# Interface mutations in a minibinder against a bacterial ferredoxin domain

The surface covered by the binder consisted mostly of loops, with an exposed stretch of cysteine, threonine and valine lying beside an acidic rim. It belonged to a bacterial 2Fe-2S ferredoxin-type domain-containing protein. Nothing was measured in the laboratory: structures and binding effects alike were computed.

Target sequence: MGVKVEFRATGKTLEWDDSFDNILEFAEENGIELENECRTGVCGTCKVKLIEGEIEMEQEDGLEDSDRDENMILPCVAIPTTDIVIDA

Starting minibinder, 72 residues: GPPEDIRIIIILEIIIRIAVEILKILIEIKRRLGDHPAARIIRRRIEIMSYIIIPLRKMLRRHKRRLKEEQQ

Backbone model:
């Protein structure tokens, strides 16, 4: 069984594909537009709330302490490790 | 093999760390400039740094994956 990624605001749930390096590229390939700028995890523009599940991130510099308290993640450098729900 | 992959991983991590620190400085400079015309130049430099960092991270992931597979 594959990992599921729910884009709650868009209203789509898609099966994660391991060939993608991050959630941002996965979303774009599936026609879902996410805010982004540097794509490196440093600027913070792409941050979204992780409502449910777990992820791994290569870079966290784009998140402030307050972002971490709100469970914000950076889709441009994140991959899911469980089924996830994000507020995008 | 594993010794070569380990060496490449270390070098890439150092290079990427330096590049990320430069990018952080550029982002801070852009923030301080606000609407100043020079902000456009800084935005371009940020884009260039991102184009450098992204493929370096892809290489790093490839070598880490190869190393992990050899340790099964």

Initially, the binder's first helix laid Val20, Leu23 and Ile27 against Val42 in the target's cysteine loop, while its second placed Ser50, Ile53, Ile54 and Arg57 along target residues Cys38 to Thr40. Each round mutated the parent, meaning the best design so far.

## The cysteine loop and its flanks

Carrying valine in place of Lys24 and asparagine in place of Ile53, the first variant was predicted to bind far more weakly than the parent. Lys24 had formed a salt bridge with the target's Asp61, and Ile53 had rested on its Thr40. The variant could not be placed reliably, so the lost charge, the lost hydrophobic packing or both could have been responsible.

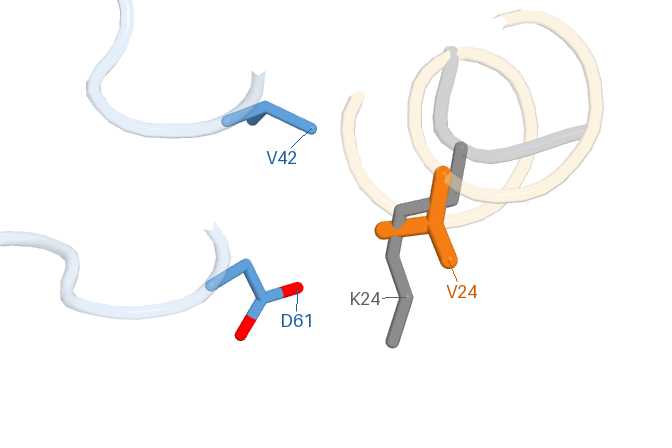
Valine (orange) in place of the binder's Lys24 (gray), with target residues Val42 and Asp61 in blue. Throughout, dashed lines are the polar contacts of just the one model drawn; some don't hold up in repeat predictions, and the text doesn't count them.

When the binder took on isoleucine in place of Val20 and lysine in place of Ile27, the computed result was a large loss of binding. Both original residues had touched the target's Val42, and Ile27 also its Cys43. No dependable arrangement emerged. Burying a charge on this nonpolar patch was plausibly costly, although the lysine was not tested alone.

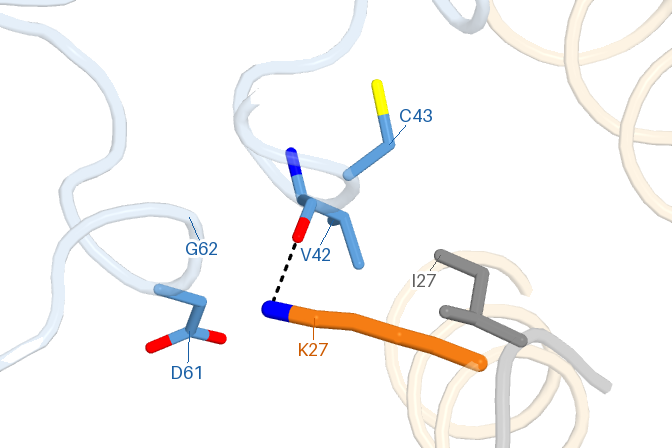
Lysine in place of Ile27, near the target's Val42, Cys43 and Asp61.

With asparagine in place of Arg57 and histidine in place of Arg61, the design was modelled as an inferior binder. Arg57 had hydrogen-bonded to the backbone of target Thr40 and leaned on Gln59, while Arg61 had paired with target Asp21 and Glu58. The new geometry was uncertain, but both replacements gave up reach and positive charge.

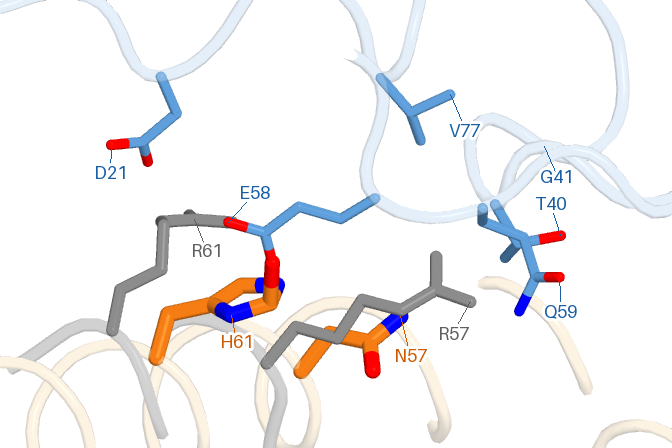
Asparagine in place of Arg57 and histidine in place of Arg61, near the target's Asp21, Thr40, Glu58 and Gln59.

## Along the second helix

Carrying arginine in place of Lys68, the binder was expected to be much like the parent, which was retained. Neither side chain, near the end of the helix, held a steady contact with the target. Elsewhere, binder Val20 came against target Gln59 without evident benefit.

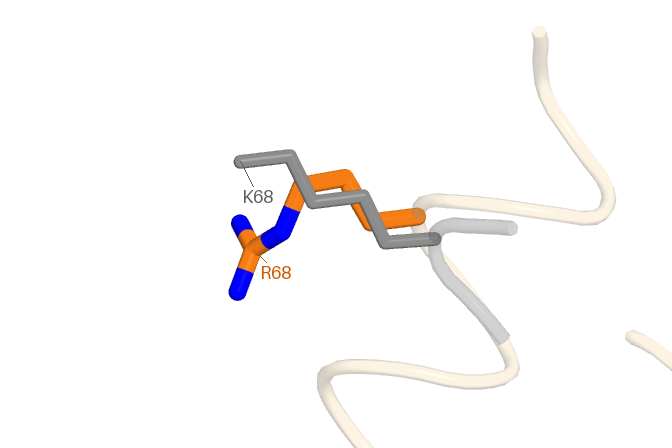
Arginine in place of Lys68, with no target residue close enough to draw.

Taking on asparagine in place of His63 produced essentially no change in predicted binding, and the mutation was not kept. Neither residue engaged the target consistently, which probably explained the indifference.

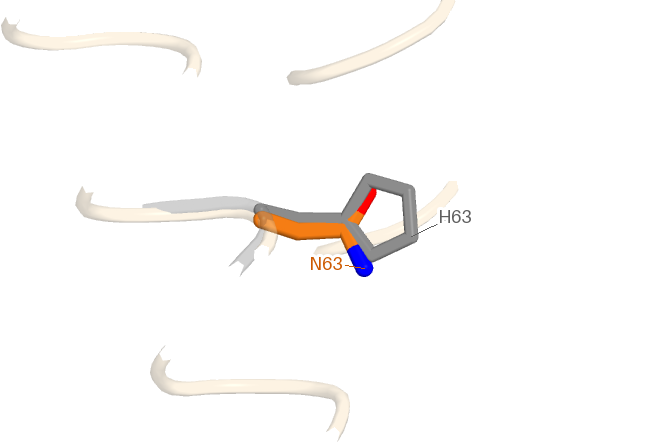
Asparagine in place of His63, with no target residue near enough to appear.

With proline installed in place of Arg57, the binder was predicted to be inferior. The arginine had reached the target's Thr40 backbone and Gln59, whereas the variant had no well-defined position on the target. Proline cannot donate that hydrogen bond and tends to distort helices, and either property could have contributed.

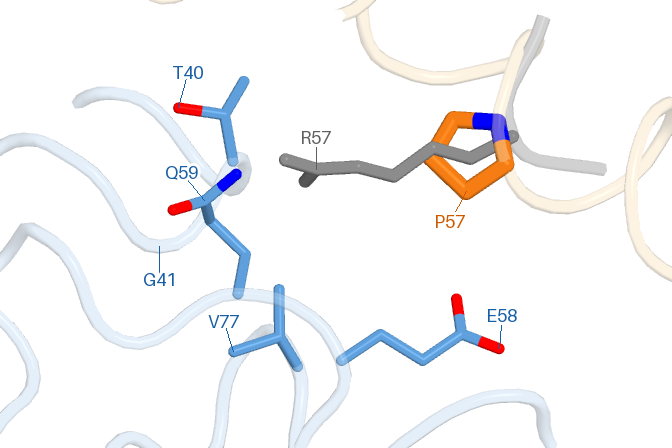
Proline in place of Arg57, near the target's Thr40, Glu58 and Gln59.

## Around the target's Thr40 and Val42

Carrying tryptophan in place of Ile27 and asparagine in place of Ile53, the design was computed to be a far weaker binder. The isoleucines had covered the target's Val42 and Cys43, and its Thr40, respectively. No trustworthy complex was obtained. Asparagine 53 had now accompanied two large losses, casting suspicion on it without clearing the bulky tryptophan.

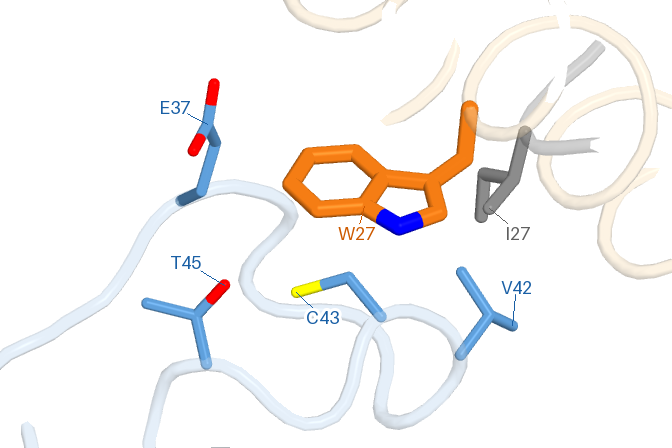
Tryptophan in place of Ile27, near the target's Glu37, Val42 and Cys43.

When the binder took on glutamine in place of Ile53, the result was a loss of predicted binding. Glutamine still lay against target Thr40, but the binder's Leu23 lost its packing there, and its Arg57 lost the backbone hydrogen bond while gaining a salt bridge to target Glu58. The hydrophobic isoleucine therefore seemed to help seat its neighbours around the threonine.

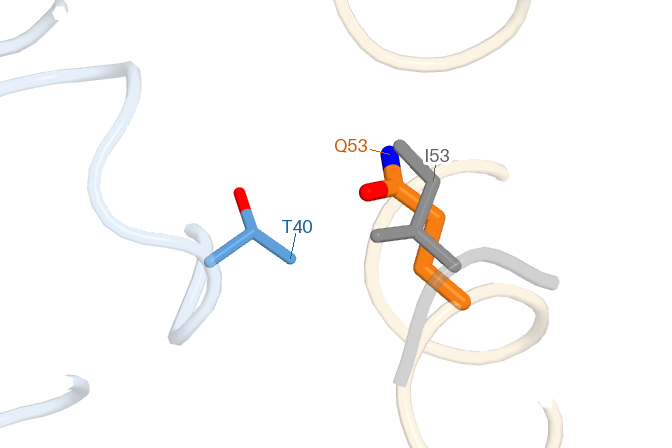
Glutamine in place of Ile53, beside the target's Thr40.

With tyrosine in place of Lys24 and aspartate in place of Arg57, the binder proved far inferior in the predictions. The original residues had engaged the target's Asp61 and Thr40 backbone, respectively, and the variant's placement was unresolved. Removing two positive charges and adding a negative one probably suited the acidic rim poorly.

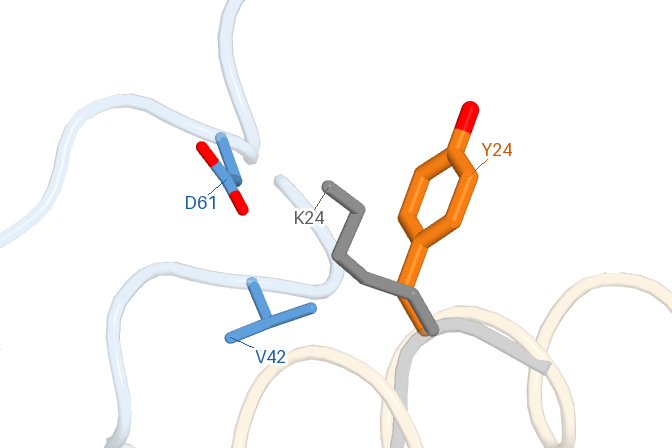
Tyrosine in place of Lys24, overlaid on the parent's pose, near the target's Val42 and Asp61.

Carrying phenylalanine in place of Ile27, the binder was predicted to be about as strong as the parent, which stayed. The ring kept contact with target Cys43 but exchanged Val42 for Glu37 and Cys38. The site apparently had room for an aromatic side chain, though the shifted packing brought no advantage.

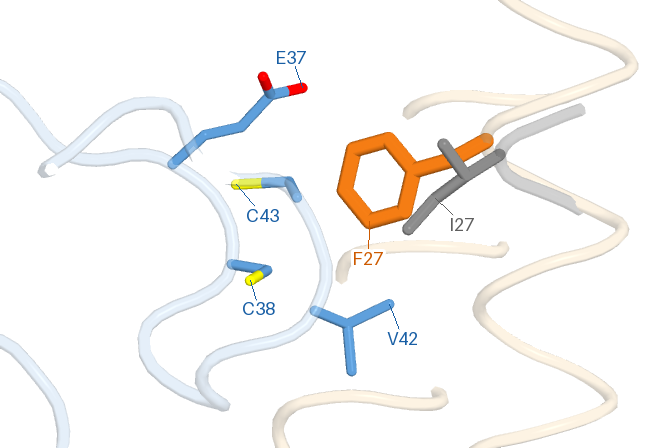
Phenylalanine in place of Ile27, among the target's Glu37, Cys38, Val42 and Cys43.

Taking on glutamine in place of Val20 and arginine in place of Lys30 left computed binding about the same, and neither was kept. Gln20 still touched target Val42 and added a hydrogen bond to Gln59, while Arg30 preserved the salt bridge to target Glu37. The binder's Arg31 also bonded to the target's Cys43 backbone, and its Arg57 paired with target Glu58. These additions did not explain the unchanged outcome.

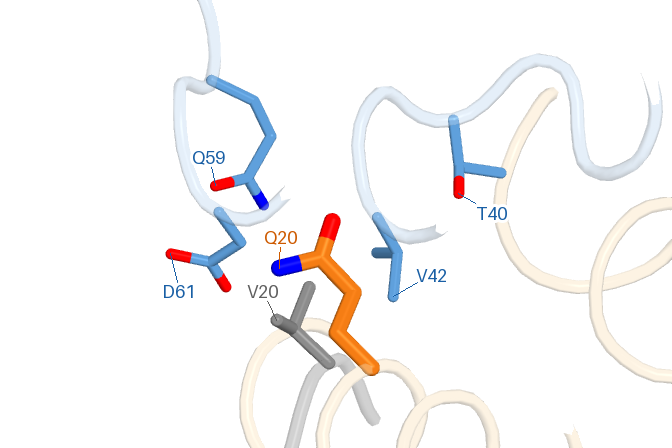
Glutamine in place of Val20, near the target's Val42, Gln59 and Asp61.

With phenylalanine in place of Ser50 and lysine in place of Arg61, the design was modelled as a far inferior binder. Ser50 had hydrogen-bonded to the target's Cys38 backbone, and Arg61 had bridged its Asp21 and Glu58. The ring may have crowded the loop, or lysine may have spanned the acids poorly, but the complex was too uncertain to decide.

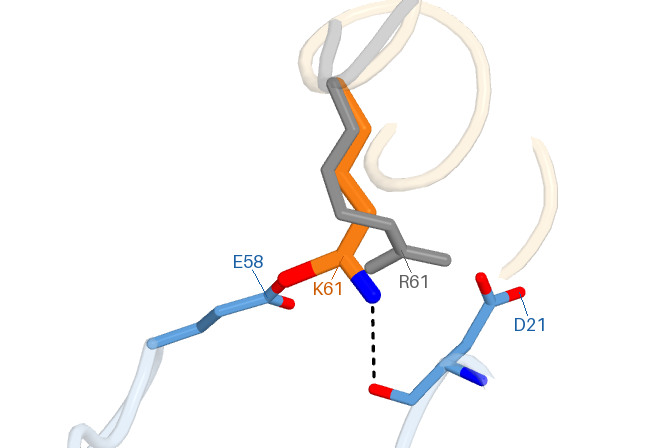
Lysine in place of Arg61, near the target's Asp21 and Glu58.

Carrying tyrosine in place of Ile27 and glutamine in place of Arg57, the binder was predicted to be stronger and became the parent. Tyr27 spanned target Cys38, Val42 and Cys43, keeping the valine contact that phenylalanine had lost. Gln57 retained the hydrogen bond to the target's Thr40 backbone and also packed against that residue. Either mutation might have improved the fit.

Elsewhere, the binder's Lys58 and Lys64 gained salt bridges to target Glu25 and Glu58, respectively. Its Ser50 lost the hydrogen bond to target Cys38, and its Arg61 gave up both the bridge to target Asp21 and the packing against Glu58.

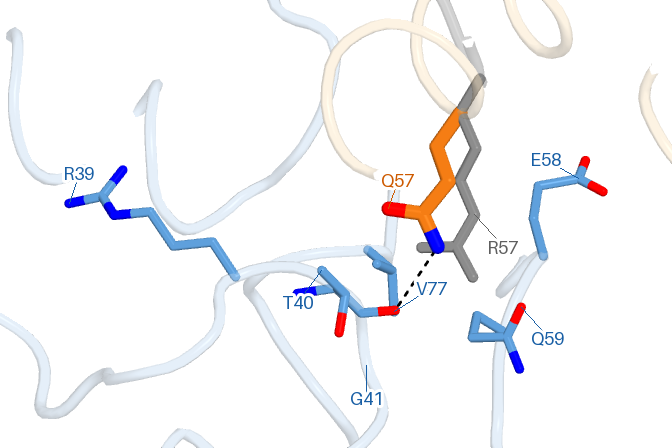
Glutamine in place of Arg57, near the target's Thr40, Gln59 and Val77.

## The acidic rim and the adjoining loop

When the new parent took on arginine in place of both Glu13 and Lys68, predicted binding improved, and the pair was carried forward. Glu13 had made no lasting contact, whereas Arg13 formed a salt bridge with target Glu58. Lys68 had by now paired with target Glu56, and Arg68 turned to Asp18 instead. The binder's Ile16 and Gln57 also engaged target Gln59. The charge reversal seemed the likelier cause, since Arg68 alone had changed little, albeit in a different parent.

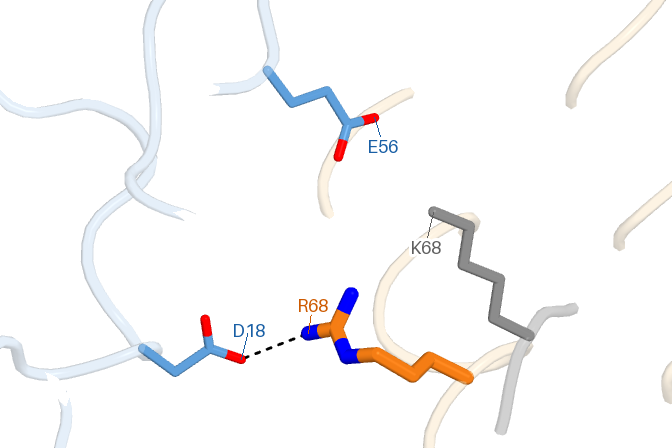
Arginine in place of Lys68, near the target's Asp18 and Glu56.

With histidine in place of Tyr27 and phenylalanine in place of Leu60, the binder was computed to be far inferior. Histidine only grazed the target's Val42 and Cys43, which tyrosine had covered, while Phe60 met target Glu58 as leucine had. Salt bridges from binder Arg65 and Arg68 to target Asp21 and Asp18 also disappeared. The smaller, more polar ring at 27 was a plausible cause, though Phe60 could have disturbed its own helix.

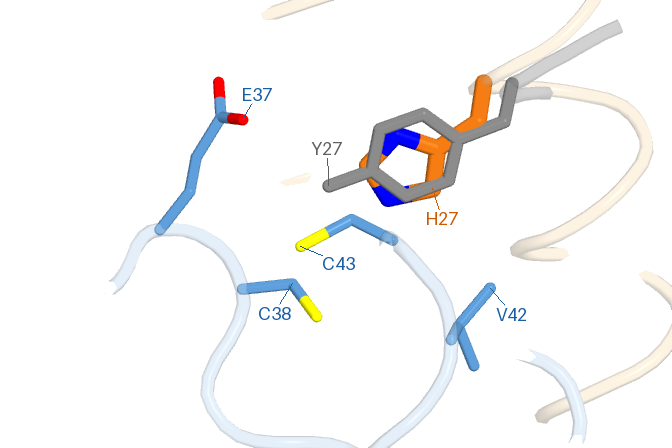
Histidine in place of Tyr27, near the target's Cys38, Val42 and Cys43.

Carrying isoleucine in place of Ser50, the design was predicted to be a stronger binder and replaced the parent. The serine, already without its hydrogen bond, had scarcely reached the target's Cys38 and Thr40, and isoleucine settled against both. This round isolated the mutation, and suggested that a branched hydrophobic side chain filled space left by serine.

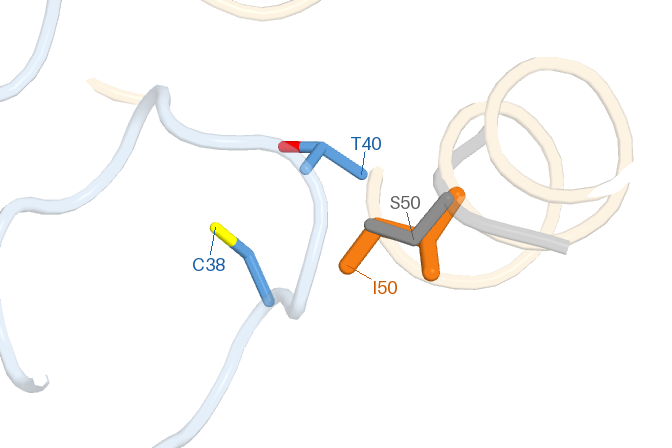
Isoleucine in place of Ser50, beside the target's Cys38 and Thr40.

Taking on tryptophan in place of Val20 and tyrosine in place of Lys24 brought a large loss of modelled binding. Both rings lay against target Val42, and tryptophan also reached Gln59 and the Thr40 backbone, but the old contacts with target Asp61, including the salt bridge, vanished. Although the binder's Tyr27, Lys30 and Arg61 gained contacts, its Arg13, Ile16 and Ile50 parted from target Glu58, Gln59 and Thr40, respectively. The added bulk may have shifted the helices.

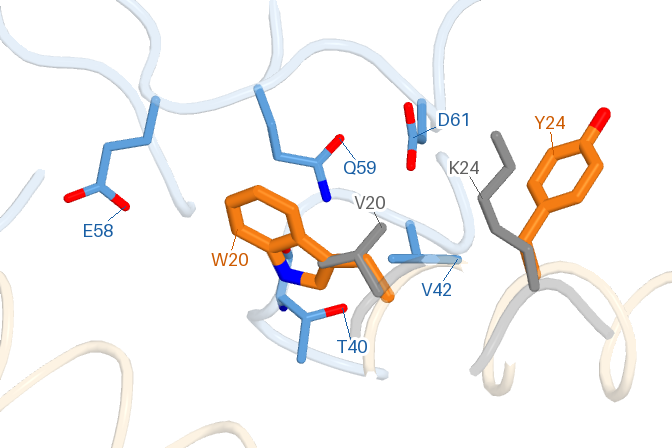
Tryptophan in place of Val20 and tyrosine in place of Lys24, near the target's Thr40, Val42, Gln59 and Asp61.

With serine in place of Ile50 and methionine in place of Gln57, the binder was predicted to be far inferior. Serine again hardly met the target's Cys38 and Thr40. Methionine packed against target Thr40 and Val77 but lacked glutamine's hydrogen bonds to the Thr40 backbone and Gln59, and binder Ile16 lost touch with target Gln59. Undoing Ile50 probably explained part of the decline, and the missing bonds may have added to it.

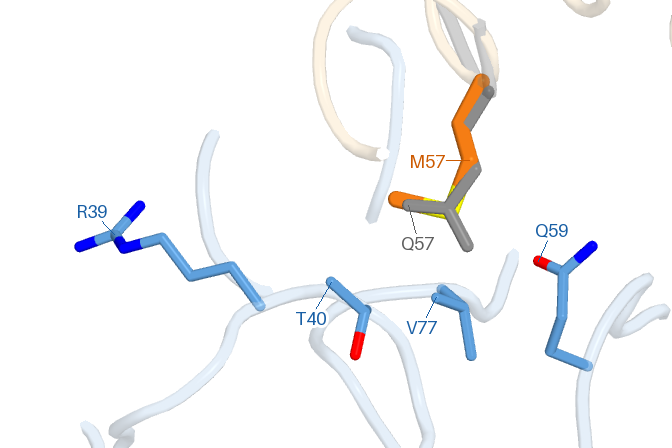
Methionine in place of Gln57, near the target's Thr40, Gln59 and Val77.

## The interface as a whole

The best design came from round 16 and was predicted to bind far better than the starting one. It carried Arg13, Tyr27, Ile50, Gln57 and Arg68.

Final sequence: GPPEDIRIIIILRIIIRIAVEILKILYEIKRRLGDHPAARIIRRRIEIMIYIIIPLQKMLRRHKRRLREEQQ

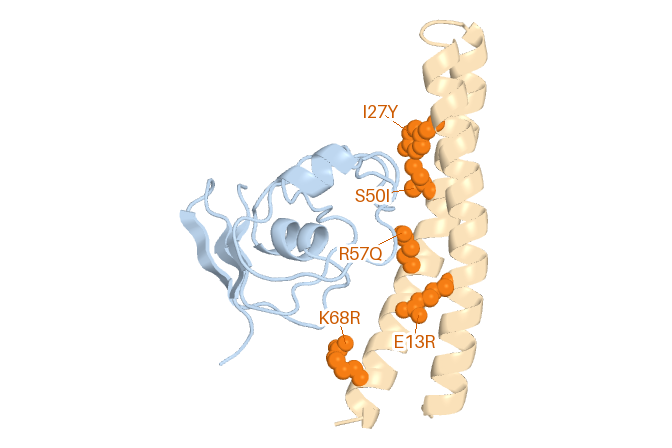
The final complex, with the target pale blue, the binder pale orange and the mutated side chains as orange spheres.

The predictions favored a close, largely hydrophobic cover over the target's Cys38 to Cys43, supplied by the binder's Val20, Leu23, Tyr27, Ile50, Ile53 and Ile54. Single mutations supported isoleucine at 50 and 53 most directly. Position 57 appeared to need a hydrogen-bond donor long enough to reach the target's Thr40 backbone, such as glutamine. Around this core, the preferred design met the target's acids with long basic side chains at 13, 17, 24, 58, 61, 64, 65 and 68.

The predictions disfavored a polar amide at binder position 53 and proline at 57. On the weaker evidence of paired mutations, they also argued against lysine, histidine or tryptophan at 27, large rings at 20 or 50, asparagine, aspartate or methionine at 57, and removing the positive charge at 24.